Client: The target is ribosome hibernation promoting factor from Streptomyces: MDYTLDGENVEITDALRAWVGEKLDTLNAGLATDTLSAQVTLKAEGSEHHALGILWVDGVELSAVPAVGPDVHVAVNRLVDKLSAQLRRHTQRMYGRPK

The starting antibody Fv, with heavy (HC) and light (LC) chains each numbered sequentially, is: VH: EVQLVESGGGLVQPGGSLRLSCAASGFTFSNHDMNWVRQAPGKGLEWVGEILVKLYKYTTHYAESVKGRFTISRDDSKNSLYLQMNSLKTEDTAVYYCARDASDFKDFTEGEGGMDPWGQGTTVTVSS VL: DIVMTQTPLSLSVTPGQPASISCKSSQSLEDDYGIDLLNWVLQKPGQSPQRLIYEASKRASGVPDRFSGSGSGTDFTLKISRVEAEDVGVYYCMQDKSEYTFGQGTKLEIK

Consultant: All structures and binding effects here come from computer prediction, not laboratory measurement.

Client: The first step is LC Y33N, in CDR-L1, where the tyrosine rests against target R88. What's the effect on binding?

Consultant: Negative, by prediction. The variant has no reliable bound structure, so lost packing against the arginine is only a guess.

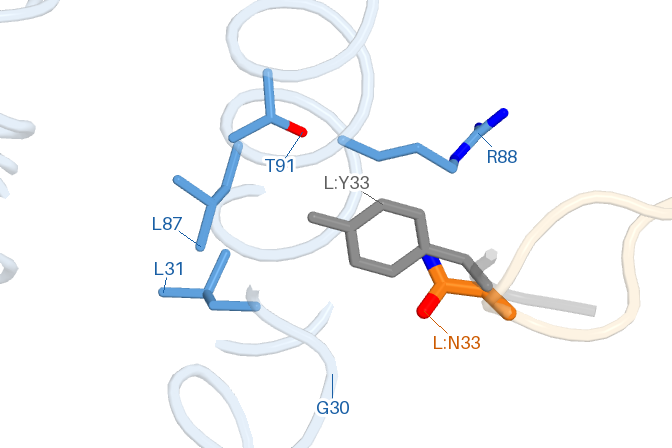
LC Y33N overlaid on the parent's pose near target R88, with the old side chain gray, the new orange and target residues blue. Each close-up shows one of several predicted models, with close polar atoms joined by dashes; a bond that most other predictions lack is treated as absent in the text.

Client: HC D33 in CDR-H1 forms a salt bridge with target R93, and HC E112 in CDR-H3 grazes target R89. Would HC D33Y/E112Y be an upgrade?

Consultant: No, a predicted downgrade, with no dependable pose. Removing two acids beside arginines plausibly hurts, but neither swap can be singled out.

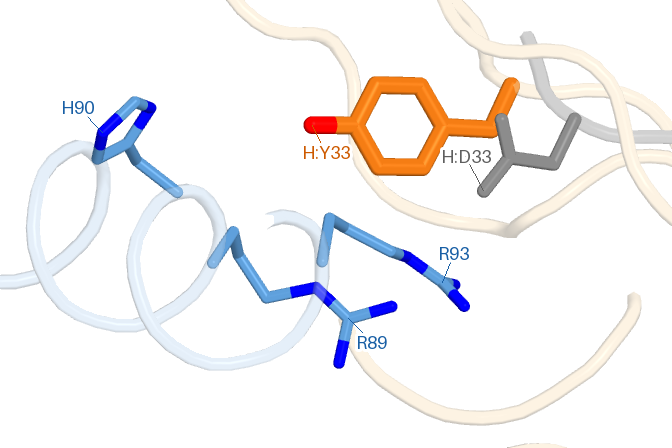
HC D33Y beside target R89, H90 and R93.

Client: HC D104 in CDR-H3 brushes target R89, while LC Y33 leans on target R88. How would HC D104G/LC Y33I change the interaction?

Consultant: It would be expected to weaken it. The pose is uncertain; a floppier loop or the missing ring could be responsible.

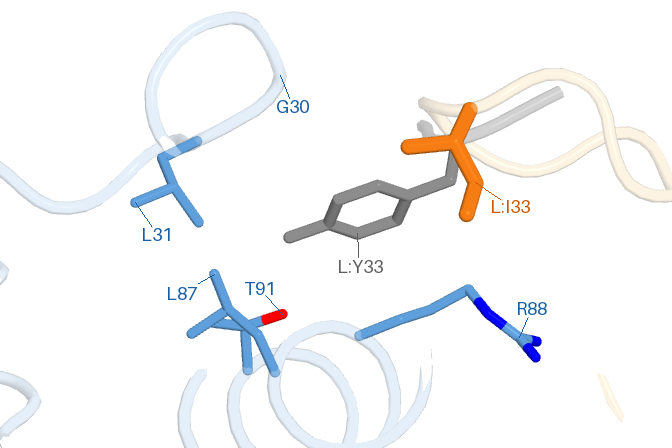
LC Y33I overlaid on the parent's pose near target R88 and T91.

Client: In CDR-H3, HC S103 touches target R89, and HC F105 touches target R89 and R93. Tell me whether HC S103F/F105Y affects binding.

Consultant: It seems to: predicted binding improves, and this becomes the parent, the design carried forward. HC F103 covers target A85 and R89, while HC Y105 lies against R89 and hydrogen-bonds to it. Wider coverage of that helix, the added bond or both may help.

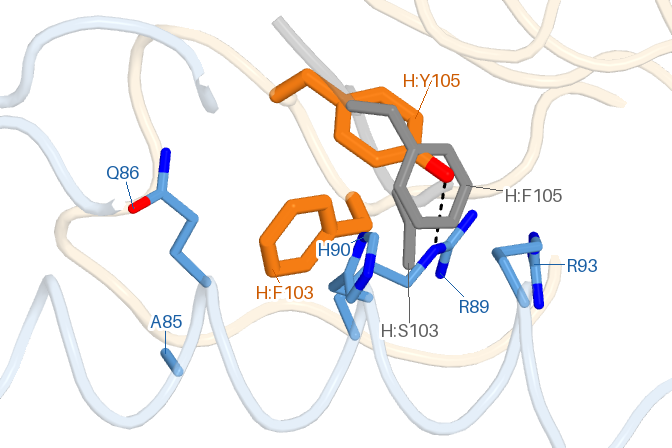
HC S103F/F105Y with target A85, R89 and R93.

Client: LC Y100 in CDR-L3 hydrogen-bonds to target R97. Could LC Y100S boost affinity?

Consultant: No, modelled binding stays about level, and the parent stands. Serine makes no lasting contact, but the LC S98 backbone picks up target R97, perhaps compensating.

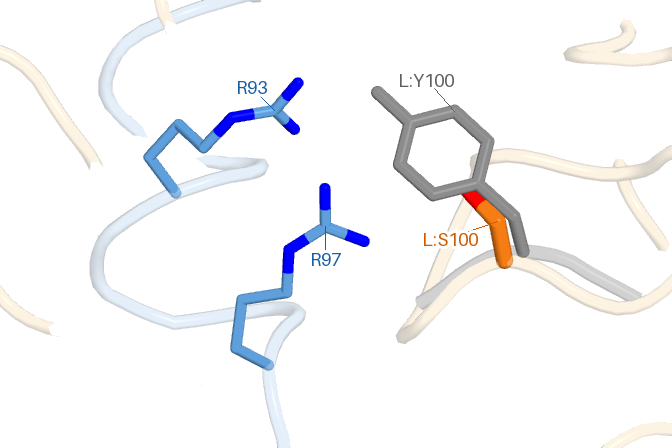
LC Y100S near target R93 and R97.

Client: HC L52 in CDR-H2 sits against target R93, and HC D101 in CDR-H3 forms salt bridges with target R89 and R93. What's the effect of HC L52H/D101Y?

Consultant: Negative, as computed. Target R93 gains a hydrogen bond from the histidine and a salt bridge from HC E50, but the tyrosine merely rests on target R89. Losing the aspartate's two bridges may outweigh those gains.

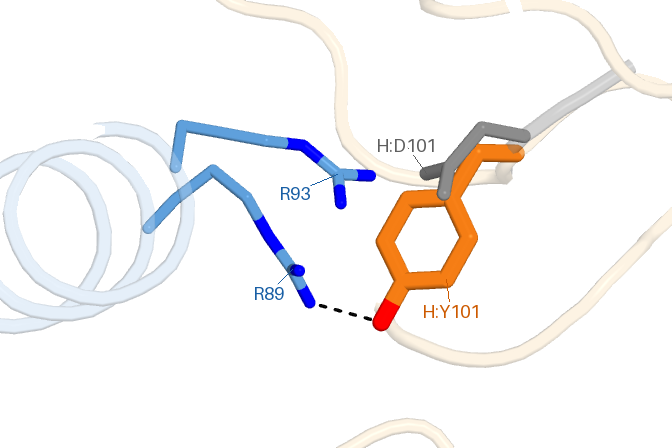
HC D101Y beside target R89 and R93.

Client: Suppose that bridging aspartate alone is swapped, as HC D101T. Is that an upgrade?

Consultant: No, a predicted downgrade. Threonine scarcely reaches target R93, and HC D33 loses its bridge to target R89. Both neutral replacements suggest that negative charge matters here.

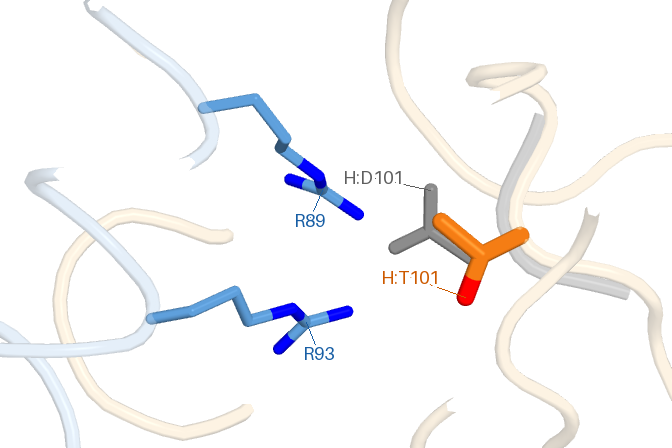
HC D101T beside target R89 and R93.

Client: HC Y56 in CDR-H2 hydrogen-bonds to target H90 and contacts R93 and M94. HC F108 in CDR-H3 meets target V65, K82 and Q86. How would HC Y56N/F108T change things?

Consultant: It would weaken the modelled interaction. Asparagine keeps the bond to target H90 and contact with M94, while threonine only skims the helix. Reduced packing at either site could explain it.

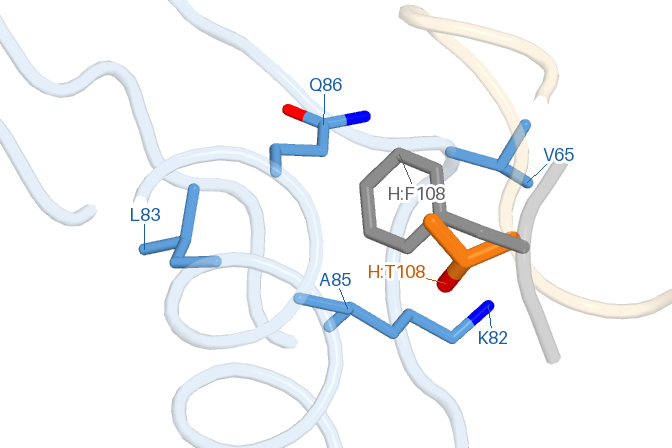
HC F108T among target V65, K82, A85 and Q86.

Client: In CDR-L1, LC D31 pairs with the charge of target R88, and LC Y33 touches target L31 and R88. Does LC D31L/Y33Q affect binding?

Consultant: It doesn't appear to in the prediction, so the parent stays. Leucine lies against target R88, glutamine hydrogen-bonds to target S84, and CDR-L3 adds bonds to target G96 and R93. These may offset the lost charge and ring.

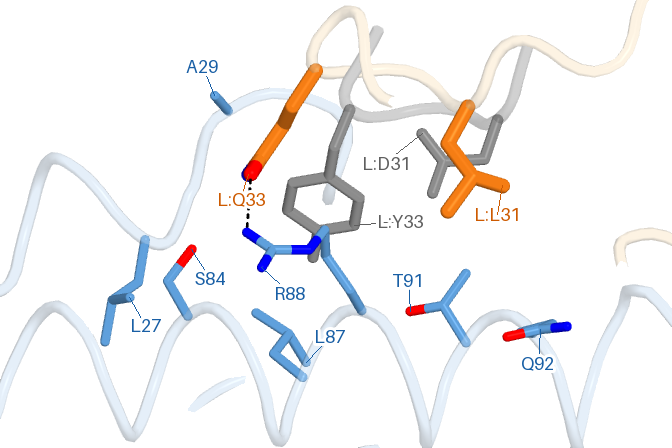
LC D31L/Y33Q near target S84, R88 and Q92.

Client: Could HC F108P boost affinity, replacing the ring that meets target V65, K82 and Q86?

Consultant: Yes, predicted binding rises greatly, making this the parent. Proline nestles against target A64, K82 and Q86. HC K106 gains hydrogen bonds to target S63 and, backbone to backbone, V65; the HC Y105 backbone bonds to target Q86. Proline restricts backbone motion, so it probably holds CDR-H3 in a shape that fits.

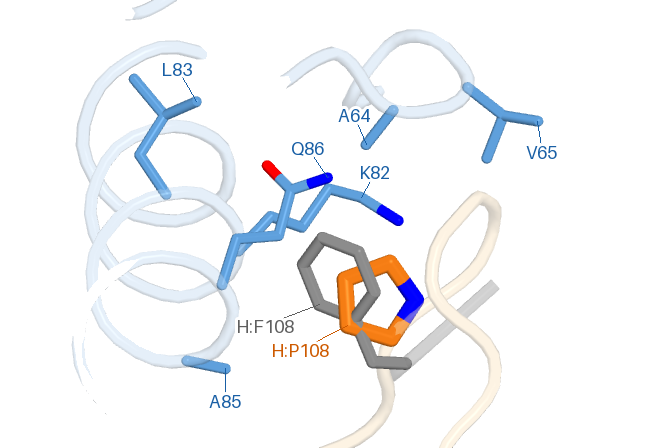
HC F108P among target A64, V65, K82 and Q86.

Client: HC L52 contacts target R93, and HC F103 spans target A85, Q86 and R89. What's the effect of HC L52F/F103L?

Consultant: Strongly negative, by prediction. HC F52 reaches target R93 and R97, but HC L103 keeps only target R89, and HC Y105 trades its bonds to target Q86 and R89 for one to R93. CDR-H3 may be less well seated, through either swap.

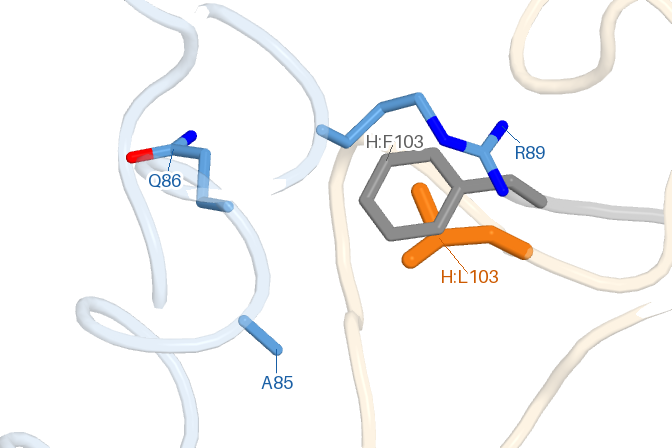
HC F103L beside target A85, Q86 and R89.

Client: Suppose LC Y33F removes the hydroxyl from the ring on target R88. Would that be an upgrade?

Consultant: No, more of a wash as modelled, and the parent remains. Phenylalanine touches target G30, L31, R88 and T91 without clear benefit. The hydroxyl seems dispensable.

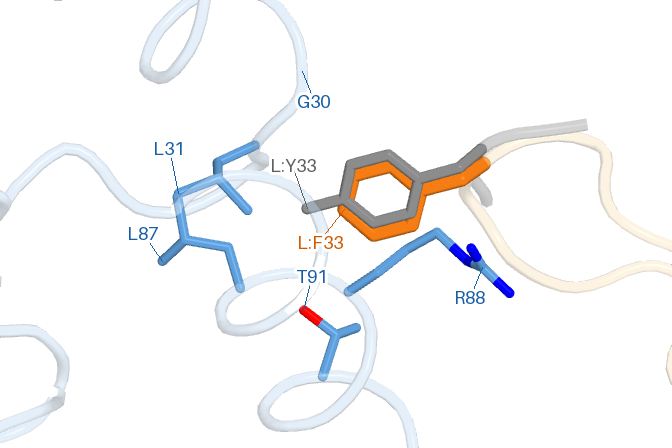
LC Y33F among target G30, L31, R88 and T91.

Client: HC Y56 bonds to target H90 and lies against V60 and M94, while LC D31 bridges to target R88. How would HC Y56I/LC D31S change the interaction?

Consultant: It would be expected to weaken it sharply. Isoleucine makes only glancing contacts, serine holds none, and CDR-H3 loses hydrogen bonds to target R89 and S63. Loosening two separate anchors may account for the size of the drop.

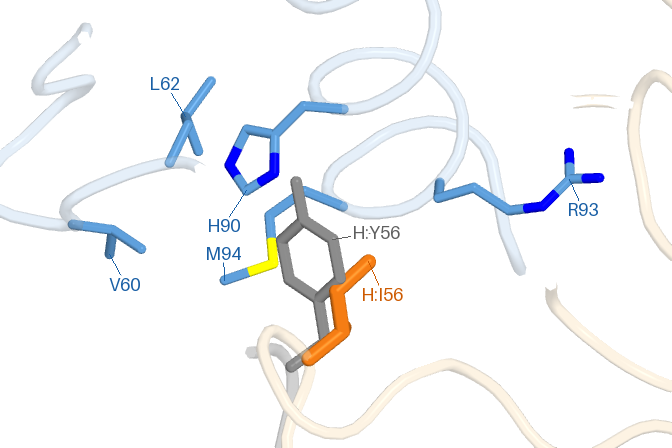
HC Y56I near target V60, H90 and M94.

Client: LC D32 in CDR-L1 grazes target T91, and LC S98 in CDR-L3 skims target G96, R97 and P98. Tell me whether LC D32E/S98D affects binding.

Consultant: It doesn't appear to change computed binding, so neither swap is kept. The longer glutamate settles against target T91, but the aspartate hardly reaches target R97, apparently leaving its charge unused.

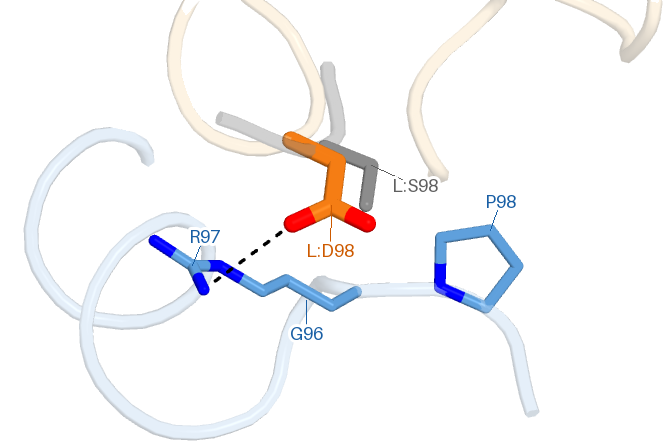
LC S98D near target G96, R97 and P98.

Client: LC K97 in CDR-L3 just brushes target G96 and R97. Could LC K97E boost affinity?

Consultant: No, predicted binding stays about level, and the parent holds. Glutamate only grazes target G96. Even near this basic patch, an acid probably needs a partner within reach.

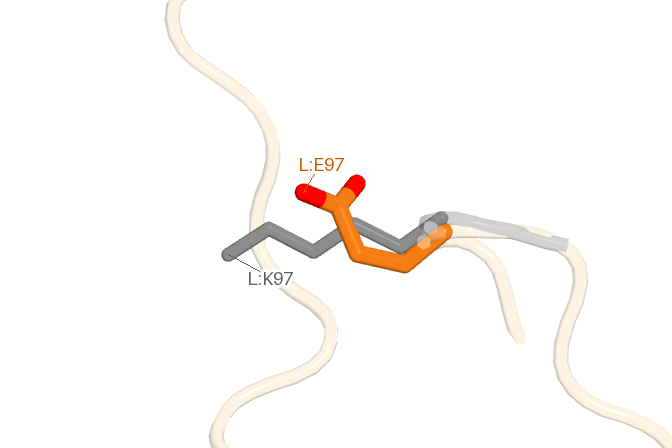
LC K97E, with no target residue close enough to draw.

Client: LC L37 in CDR-L1 touches target Q92. LC E99 in CDR-L3 rests on target P98, and its backbone bonds to target R97. What's the effect of LC L37V/E99L?

Consultant: Positive, as predicted, and this becomes the parent. Valine largely withdraws, leucine lies along target R97 and P98, and LC D96 gains salt bridges to target R93 and R97. That pairing and the nonpolar packing may help, though neither swap is isolated.

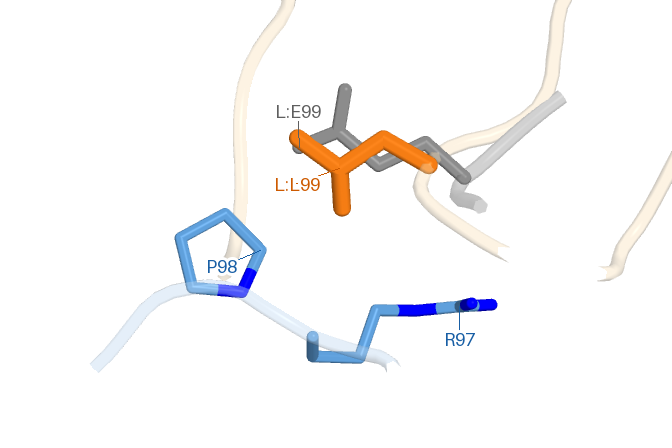
LC E99L beside target R97 and P98.

Client: Suppose HC Y56S replaces the tyrosine on target V60, H90 and M94. Is that an upgrade?

Consultant: No, a computed downgrade. Serine loses the bond to target H90 and retains only a faint touch on M94. With the asparagine and isoleucine variants, this suggests the site needs tyrosine's reach.

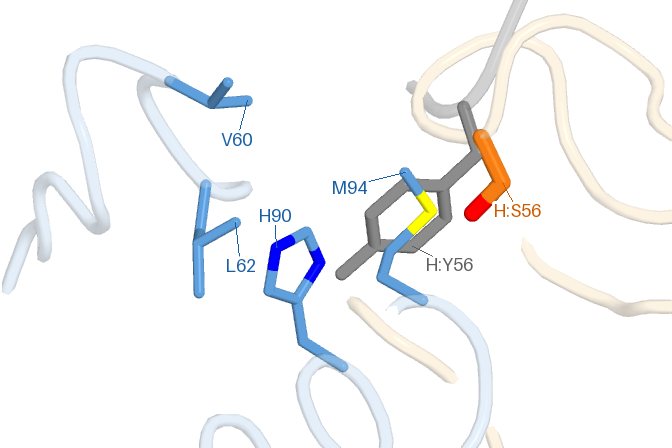
HC Y56S near target V60, H90 and M94.

Client: Which design ranks highest overall?

Consultant: The one carrying HC S103F/F105Y/F108P and LC L37V/E99L, predicted to bind far better than the start: VH: EVQLVESGGGLVQPGGSLRLSCAASGFTFSNHDMNWVRQAPGKGLEWVGEILVKLYKYTTHYAESVKGRFTISRDDSKNSLYLQMNSLKTEDTAVYYCARDAFDYKDPTEGEGGMDPWGQGTTVTVSS VL: DIVMTQTPLSLSVTPGQPASISCKSSQSLEDDYGIDVLNWVLQKPGQSPQRLIYEASKRASGVPDRFSGSGSGTDFTLKISRVEAEDVGVYYCMQDKSLYTFGQGTKLEIK

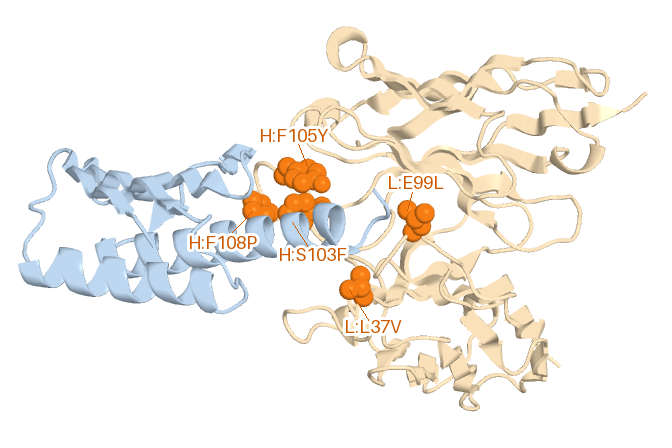
The final complex, with the target pale blue, the binder pale orange and side chains differing from the start as orange spheres.

Client: What does this target want from a binder?

Consultant: The predictions favor acids placed directly against the target's arginines: HC D33 and HC D101 at R89 and R93, LC D31 and LC E55 at R88, and HC E50 and LC D96 at R97.

Around those charges, they favor close packing: tyrosine at HC 56 for target V60, H90 and M94, and aromatic rings at HC 103 and 105 for target R89. Proline at HC 108 gives the clearest single gain, and valine at LC 37 with leucine at LC 99 helps as a pair. LC 32, 97, 98 and 100 tolerate the swaps tried.

They argue against neutralizing HC D101, shrinking HC Y56 or putting asparagine at LC 33, although that position accepts phenylalanine, or glutamine alongside LC D31L. Extra acids that form no salt bridge bring no predicted gain.